The target was a CoA-binding protein from Actinomycetota, possibly a single domain of it: MEGWSPPTNEECEEILRAVRSVAIVGVSTNPGRPSNEVAQYLCENATNYEIYFVNPTTTEVLGQPCFPSLSDLPIVPDLVDVFRKLEDVPGVAQESVDVGAQVFWTQFDLWSPEAAKLVLGAGMKLVMDRCLKIEYARFF

The starting binder was a 115-residue nanobody: QVQLQESGGGLVQAGGSLRLSCAVSGIDFSSYIHYWYRQAPGKQRELVAIITRRGDTAYADSAKGRFTISRDNTKNTVYLQMDNLKPEDTAVYYCNAIRGLSQYWGQGTQVTVSS

Co-folded model of the target and the binder:
């Protein structure tokens, strides 16, 4: 996307210190999956965040409610952290725009120019192809 | 010695109201997200309502428009106001508090709605 580049470490830290709520989209119930490991890490270590789970295929993850969509959450999340198939990423981006989230964040291997166009066009901050757990651990 | 104690359940006629309370001790109440769940005989436990640290709320479809969750951080108490009750609302109601990986449950209070 013209005029956008991946955030520097300093920009990433600024994002993470400003966030108060995170929705993890595509979180798995399987402890061996990256989405579950990241969710567990953040719940254990990022207690300054209100963390919500979104996955239409399950109602509970890590003993917490899992909501079918972003629009079902009790709040508008500051940051949307995406663990979905690459083909689904633009749909999650549009949903994030629709609810008014501030940061769109995709995990490793999820590089989507289409999603970038949607969220940047709506004035959201964008992080792609980065692990939220790794970045949080770097700065906290 | 964390305790979540529900009260306010009982028998009520359809169309009536009940207010459930959940008194919480032994944790930093204001830093937890609080929930009401219910479980009817032979059914899975279901989420009824959630209230965030800042007081934002969400409800199951079956509860929307009839139930109101609230919290009082000075009394360490979570409430569920239940109006226009139906026989289908008959269940044991549980309060639940979550912060990160820590979670605590109450023992439950029976709500029975007669036709």
């Amino acid at each position: 996307m013209e005029g956008w580049s991946p955030p520097t470490n300093e920009e990433c830290e600024e994002i993470l210190r400003a966030v108060r709520s995170v929705a993890i989209v595509g979180v798995s119930t399987n402890p061996g999956r990256p989405s579950n490991e990241v969710a567990q890490y953040l719940c254990e270590n990022a207690t300054n965040y209100e963390i919500y789970f979104v996955n239409p295929t399950t109602t509970e993850v890590l003993g917490q409610p899992c909501f079918p969509s972003l629009s079902d959450l009790p709040i508008v999340p500051d940051l949307v952290d995406v663990f979905r198939k690459l083909e689904d990423v633009p749909g999650v981006a549009q949903e994030s725009v629709d609810v008014g989230a501030q940061v769109f964040w995709t995990q490793f291997d999820l590089w989507s120019p289409e999603a970038a166009k949607l969220v940047l066009g709506a004035g959201m901050k964008l992080v792609m192809d980065r692990c939220l757990k790794i970045e949080y651990a770097r700065f906290f | 010695q964390v305790q979540l104690q529900e009260s306010g359940g009982g028998l009520v006629q359809a169309g009536g109201s009940l207010r459930l309370s959940c008194a919480v001790s032994g944790i930093d109440f204001s830093s937890y997200i609080h929930y009401w769940y219910r479980q009817a005989p032979g059914k899975q436990r279901e989420l009824v309502a959630i209230i965030t640290r800042r007081g934002d709320t969400a409800y199951a479809d079956s509860a929307k428009g009839r139930f109101t969750i609230s919290r009082d951080n000075t009394k360490n108490t979570v409430y569920l106001q239940m109006d226009n009750l139906k026989p289908e609302d008959t269940a044991v109601y549980y309060c639940n508090a979550i912060r990160g990986l820590s979670q605590y449950w109450g023992q439950g209070t029976q709500v029975t709605v007669s036709s």

Residues are numbered sequentially along each chain, not by an antibody scheme. The site spanned the target's strand residues Glu50 and Tyr52, part of a helix around Cys43, and loops carrying Thr47, Gln64, Pro65, Phe67, Pro74 and Ile75. The nanobody met it with all three binding loops (CDR1, CDR2 and CDR3) and some framework. All structures and outcomes here were computed rather than measured, and real binding may differ.

## Candidate 1: positions 35 and 56

With p.Tyr35Phe and p.Asp56Pro, the predicted interface was far worse than that of the starting design, which remained the running best. The binder's Tyr35, in CDR1, had rested against target Pro65, and its Asp56, in CDR2, against target Ile75. The variant could not be placed reliably. Phenylalanine lacks tyrosine's hydroxyl, while proline restricts the backbone and removes an amide hydrogen. Either change could have been responsible.

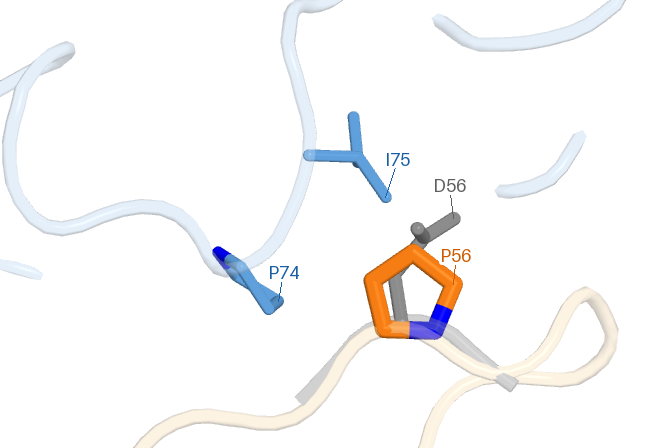
The binder's p.Asp56Pro substitution, with the old side chain in gray, the new one in orange, and target Pro74 and Ile75 in blue. Each close-up shows one of several predicted models, with close polar atoms joined by dashes; only those that persist from model to model count as bonds in the text.

## Candidate 2: positions 56 and 100

Together, p.Asp56Tyr and p.Gly100Tyr severely compromised predicted affinity and were dropped. Binder Asp56 had touched target Ile75, while Gly100, in CDR3, had only grazed target Cys43 and Gln64. No dependable binding arrangement emerged afterwards. The large rings may have lacked room, or CDR3 may have needed glycine's backbone freedom.

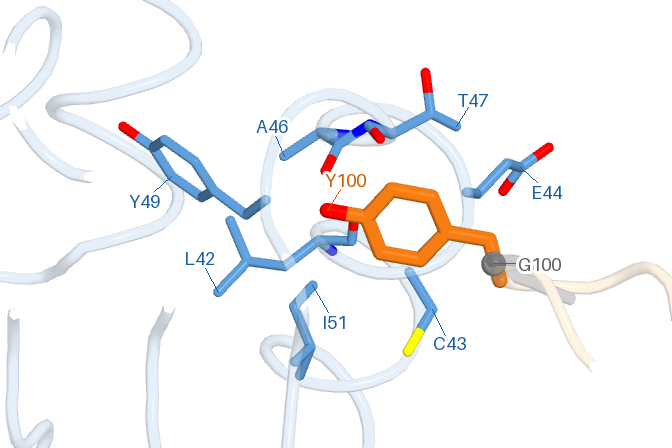
The p.Gly100Tyr substitution, overlaid on the earlier design's pose, near target Cys43, Glu44, Thr47 and Tyr49.

## Candidate 3: position 58

Checked in silico, p.Ala58Pro looked like a major downgrade and was not kept. Ala58, in CDR2, had sat against target Pro74, but the variant's position on the target was uncertain. Both side chains are nonpolar, so the likelier problem was proline's effect on the binder's backbone.

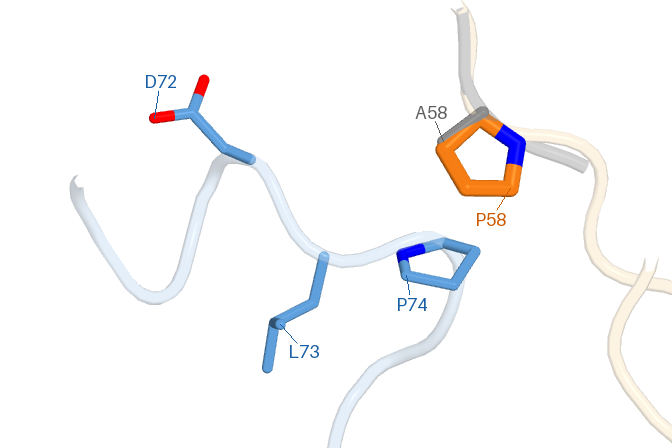
The p.Ala58Pro substitution, overlaid on the earlier design's pose, beside target Asp72, Leu73 and Pro74.

## Candidate 4: position 56

With p.Asp56Tyr alone, computed affinity decreased relative to the running best, so the aspartate stayed. Its contact with target Ile75 gave way to a complex too uncertain to interpret, perhaps because the spot suited a short side chain. The loss was smaller than in candidate 2, suggesting that p.Gly100Tyr had added harm there.

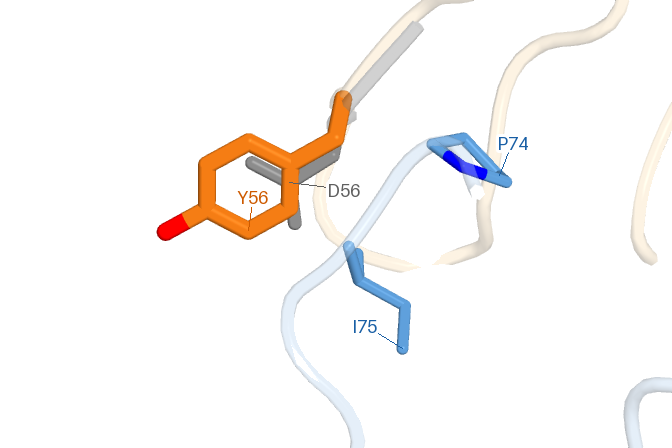
The p.Asp56Tyr substitution beside target Pro74 and Ile75.

## Candidate 5: position 53

Following p.Arg53Ser, the nanobody was expected to bind about as strongly as before, and the running best was unchanged. Arg53, in CDR2, had hydrogen-bonded to the backbone of target Thr47 and, through its own backbone, to target Glu50. Serine lost the first link but still bonded to Glu50. A small polar residue apparently could stand in for arginine here.

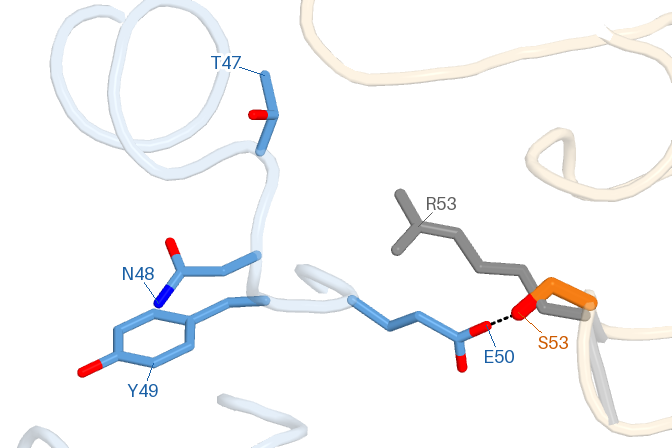
The p.Arg53Ser substitution along the target stretch from Thr47 to Glu50.

## Candidate 6: position 33

The modelled interface for p.Ile33Phe was much poorer than that of the running best, and the substitution was discarded. Ile33, in CDR1, had nestled against target Glu50 and Tyr52, whereas the variant found no convincing fit. Since both side chains are hydrophobic, shape probably mattered: a long, rigid ring may not fit where a compact, branched chain does.

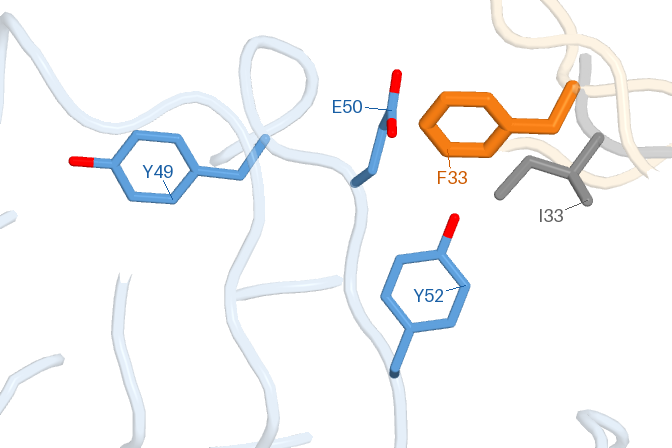
The p.Ile33Phe substitution near target Tyr49, Glu50 and Tyr52.

## Candidate 7: positions 58 and 103

The pair p.Ala58Tyr and p.Gln103Ser boosted predicted affinity, making this candidate the running best. Binder Tyr58 kept alanine's contact with target Pro74 and also reached target Phe67. In CDR3, Gln103 had touched target Gly63 and bonded to its backbone, but serine made no lasting contact. Binder Leu47 also lost touch with target Phe67, as did binder Ile50 with target Pro74.

Aromatic rings sit well against proline and phenylalanine, so tyrosine plausibly outweighed these losses. Neither substitution was tried alone, however, and the credit could not be assigned.

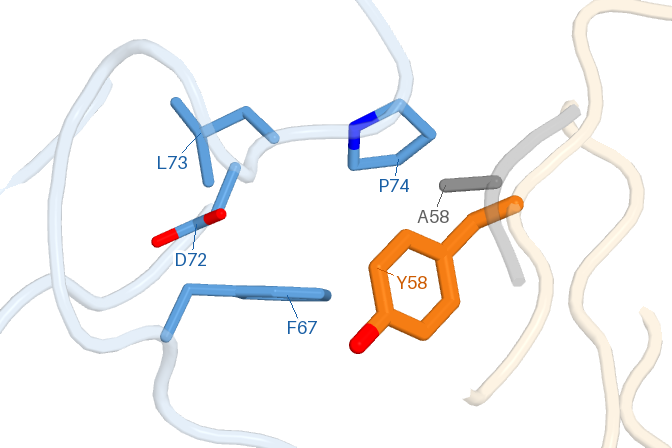
The p.Ala58Tyr substitution with target Phe67, Asp72, Leu73 and Pro74.

## Candidate 8: positions 54 and 58

In silico, p.Arg54Lys with p.Tyr58Ile looked like a steep downgrade, and neither was retained. Arg54, in CDR2, had lain near target Arg20, another positive residue, and binder Tyr58 had covered target Phe67 and Pro74. The new contacts could not be established. Lysine preserved the charge whereas isoleucine removed the ring, making position 58 the more natural suspect, though an unproven one.

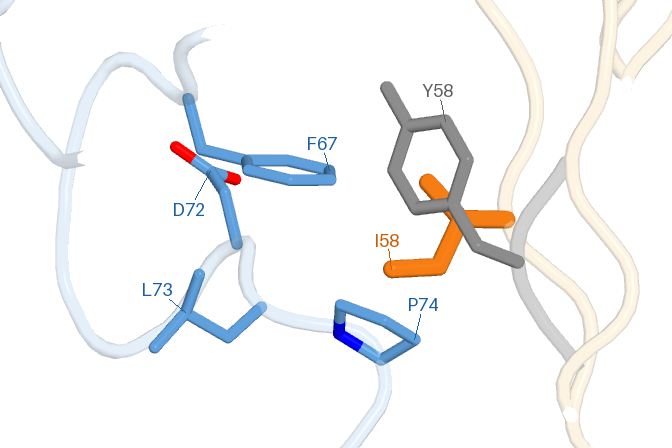
The p.Tyr58Ile substitution near target Phe67 and Pro74.

## Candidate 9: position 53

For p.Arg53His, predicted affinity fell far below that of the running best, so arginine remained. Binder Arg53 had bonded to the backbone of target Thr47, and had both bonded to and leaned on target Glu50. With histidine, no trustworthy complex was obtained. Serine had been tolerated in the starting design, so lost charge alone seemed an insufficient explanation. The stiff ring may have fitted poorly.

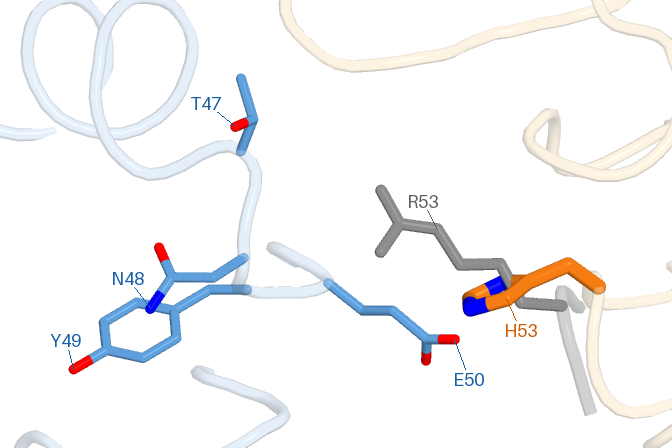
The p.Arg53His substitution beside target Thr47, Asn48, Tyr49 and Glu50.

## Candidate 10: positions 52 and 99

With p.Thr52Phe and p.Arg99Asn, the computed interface was far worse than that of the running best, and both were dropped. Thr52, in CDR2, had touched target Pro74, and Arg99, in CDR3, had hydrogen-bonded to target Thr47. The variant's placement was unresolved. Phenylalanine may have crowded the first spot, or the shorter asparagine may have failed to reach the second.

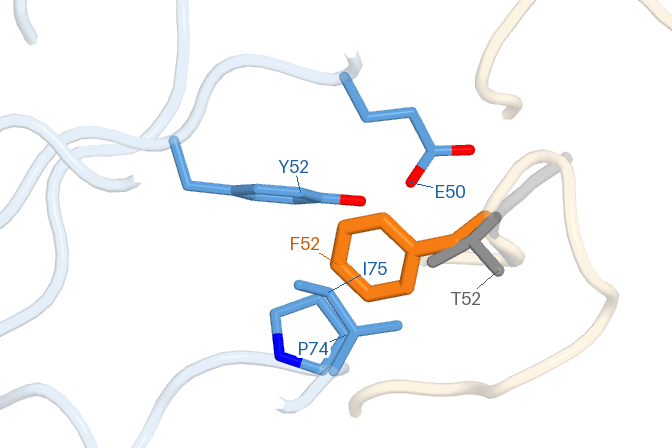
The p.Thr52Phe substitution, overlaid on the earlier design's pose, among target Glu50, Tyr52, Pro74 and Ile75.

## Candidate 11: position 29

Following p.Phe29Leu, the nanobody was predicted to bind more strongly, and it became the running best. Neither side chain at this CDR1 position consistently touched the target. Elsewhere, binder Thr52 gained contact with target Ile75, while binder Arg99 settled against target Thr47 and bonded to its backbone. Direct contacts at position 29 did not explain the gain, but the smaller leucine may have let the binding loops adjust.

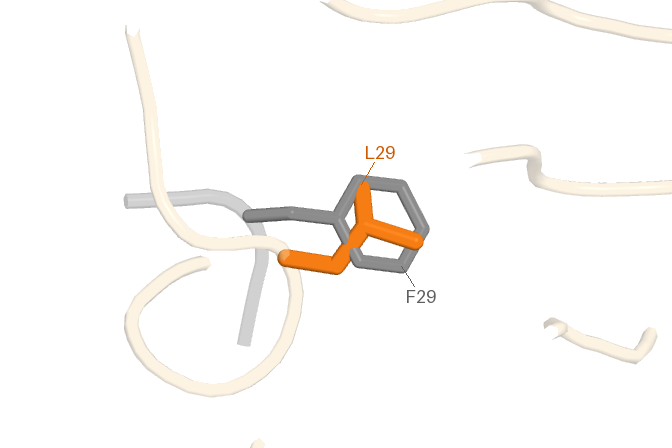
The p.Phe29Leu substitution, with no target residue near enough to be shown.

## Candidate 12: positions 58 and 100

Combining p.Tyr58Trp and p.Gly100Ile badly compromised modelled affinity, leaving the running best in place. Binder Tyr58 had lain against target Phe67 and Pro74, and the backbone of binder Gly100 had hydrogen-bonded to target Gln64. The variant had no well-defined position on the target. Tryptophan might have been too large, or branched isoleucine might have distorted CDR3, and this candidate alone could not distinguish the two.

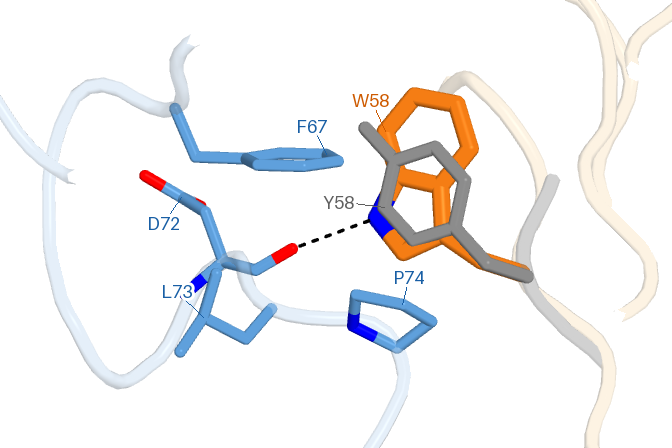
The p.Tyr58Trp substitution in the double variant, near target Phe67, Asp72 and Pro74.

## Candidate 13: position 58

Checked alone in silico, p.Tyr58Trp looked like an upgrade and joined the running best. Tryptophan kept the contacts with target Phe67 and Pro74 and added a hydrogen bond to the backbone of target Asp72. Its indole offers a broad nonpolar face and an NH donor, a combination that probably suited this patch.

The comparison also pointed to p.Gly100Ile as the damaging change in candidate 12. A useful substitution had been masked by its partner.

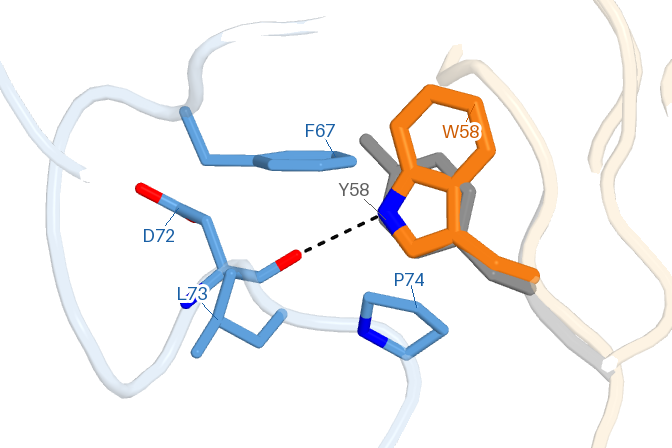
The p.Tyr58Trp substitution with target Phe67, Asp72, Leu73 and Pro74.

## Candidate 14: position 52

With p.Thr52Asn, computed affinity decreased sharply relative to the running best, and threonine was kept. It had fitted against target Pro74 and Ile75, whereas asparagine instead touched and hydrogen-bonded to target Glu50. Binder Arg99 also lost a hydrogen bond to target Asn48. The new polar contact apparently could not repay these losses, perhaps because polar groups must give up bonds to water to pair with each other.

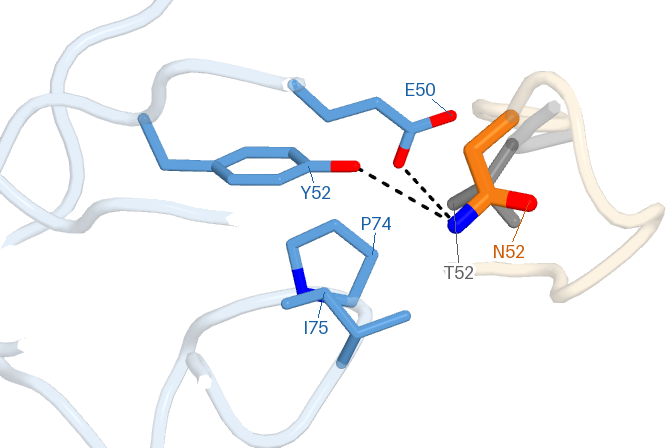
The p.Thr52Asn substitution among target Glu50, Tyr52, Pro74 and Ile75.

## Candidate 15: positions 54 and 100

After p.Arg54Lys and p.Gly100Phe, the nanobody was expected to bind far more weakly, and neither was carried forward. Binder Arg54 had only brushed target Glu50, Ile75 and Val76, while binder Gly100 had made its backbone bond to target Gln64. No reliable contacts could be read for the variant. Trouble from bulk at position 100 would match candidates 2 and 12, but lysine had also appeared in candidate 8 and could not be cleared.

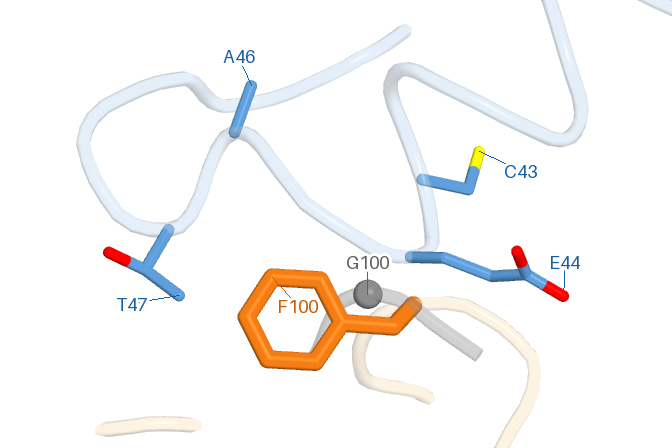
The p.Gly100Phe substitution near target Cys43, Glu44, Ala46 and Thr47.

## Candidate 16: position 53

The predicted interface for p.Arg53Phe was far worse than that of the running best, so it was rejected. Phenylalanine still leaned on target Glu50 and bonded to it through the binder's backbone, but arginine's bonds to the backbones of target Thr47 and Asn48 disappeared. Binder Arg99 gained a bond to target Thr47, evidently without compensating. Alongside serine and histidine, this suggested that the position accepted polar side chains but not rings.

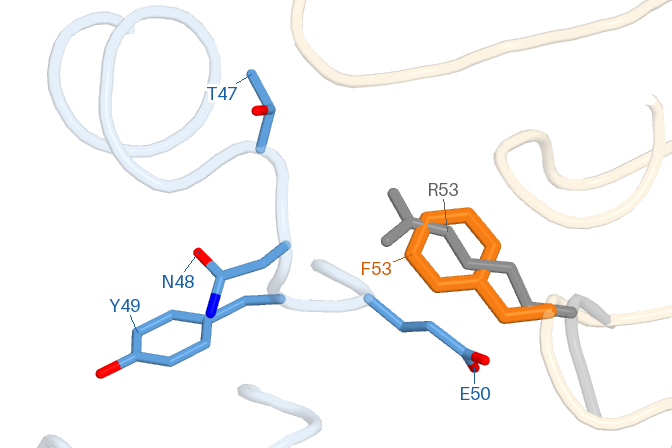
The p.Arg53Phe substitution along the target stretch from Thr47 to Glu50.

## The resulting design

The best design overall was candidate 13, carrying p.Phe29Leu, p.Ala58Trp and p.Gln103Ser relative to the start. It was predicted to be far better than the starting nanobody, with a confidently modelled interface.

Its sequence was: QVQLQESGGGLVQAGGSLRLSCAVSGIDLSSYIHYWYRQAPGKQRELVAIITRRGDTWYADSAKGRFTISRDNTKNTVYLQMDNLKPEDTAVYYCNAIRGLSSYWGQGTQVTVSS

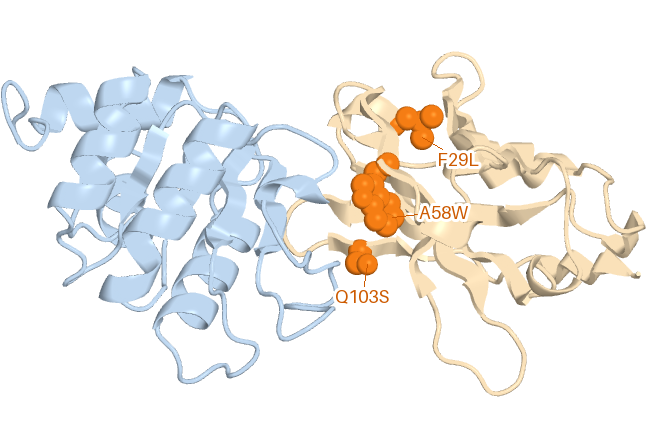
The whole final complex, with the target in pale blue, the binder in pale orange, and the binder's changed side chains Leu29, Trp58 and Ser103 as orange spheres.

## What the predictions favored

The predictions favored an aromatic side chain at binder position 58, over target Phe67 and Pro74, ideally tryptophan with its bond to the backbone of target Asp72. Other spots favored compact residues: binder Ile33 against target Glu50 and Tyr52, binder Thr52 against target Pro74 and Ile75, and binder Asp56 beside target Ile75. Binder position 53 suited arginine, bonding along the target's Thr47 to Glu50 stretch, although serine did about as well in the starting design. Away from the interface, leucine was preferred to phenylalanine at binder position 29.

The favored CDR3 kept Arg99 bonded to target Thr47 and Asn48, and Gly100 bonded to target Gln64. The binder's Tyr35, Leu47, Ile50, Ile98 and Leu101 supplied further packing, though none was varied alone.

In the binder, the predictions argued against rings at positions 33 and 53, asparagine at 52, tyrosine at 56, proline at 58 and, judging from paired substitutions, bulky replacements for Gly100.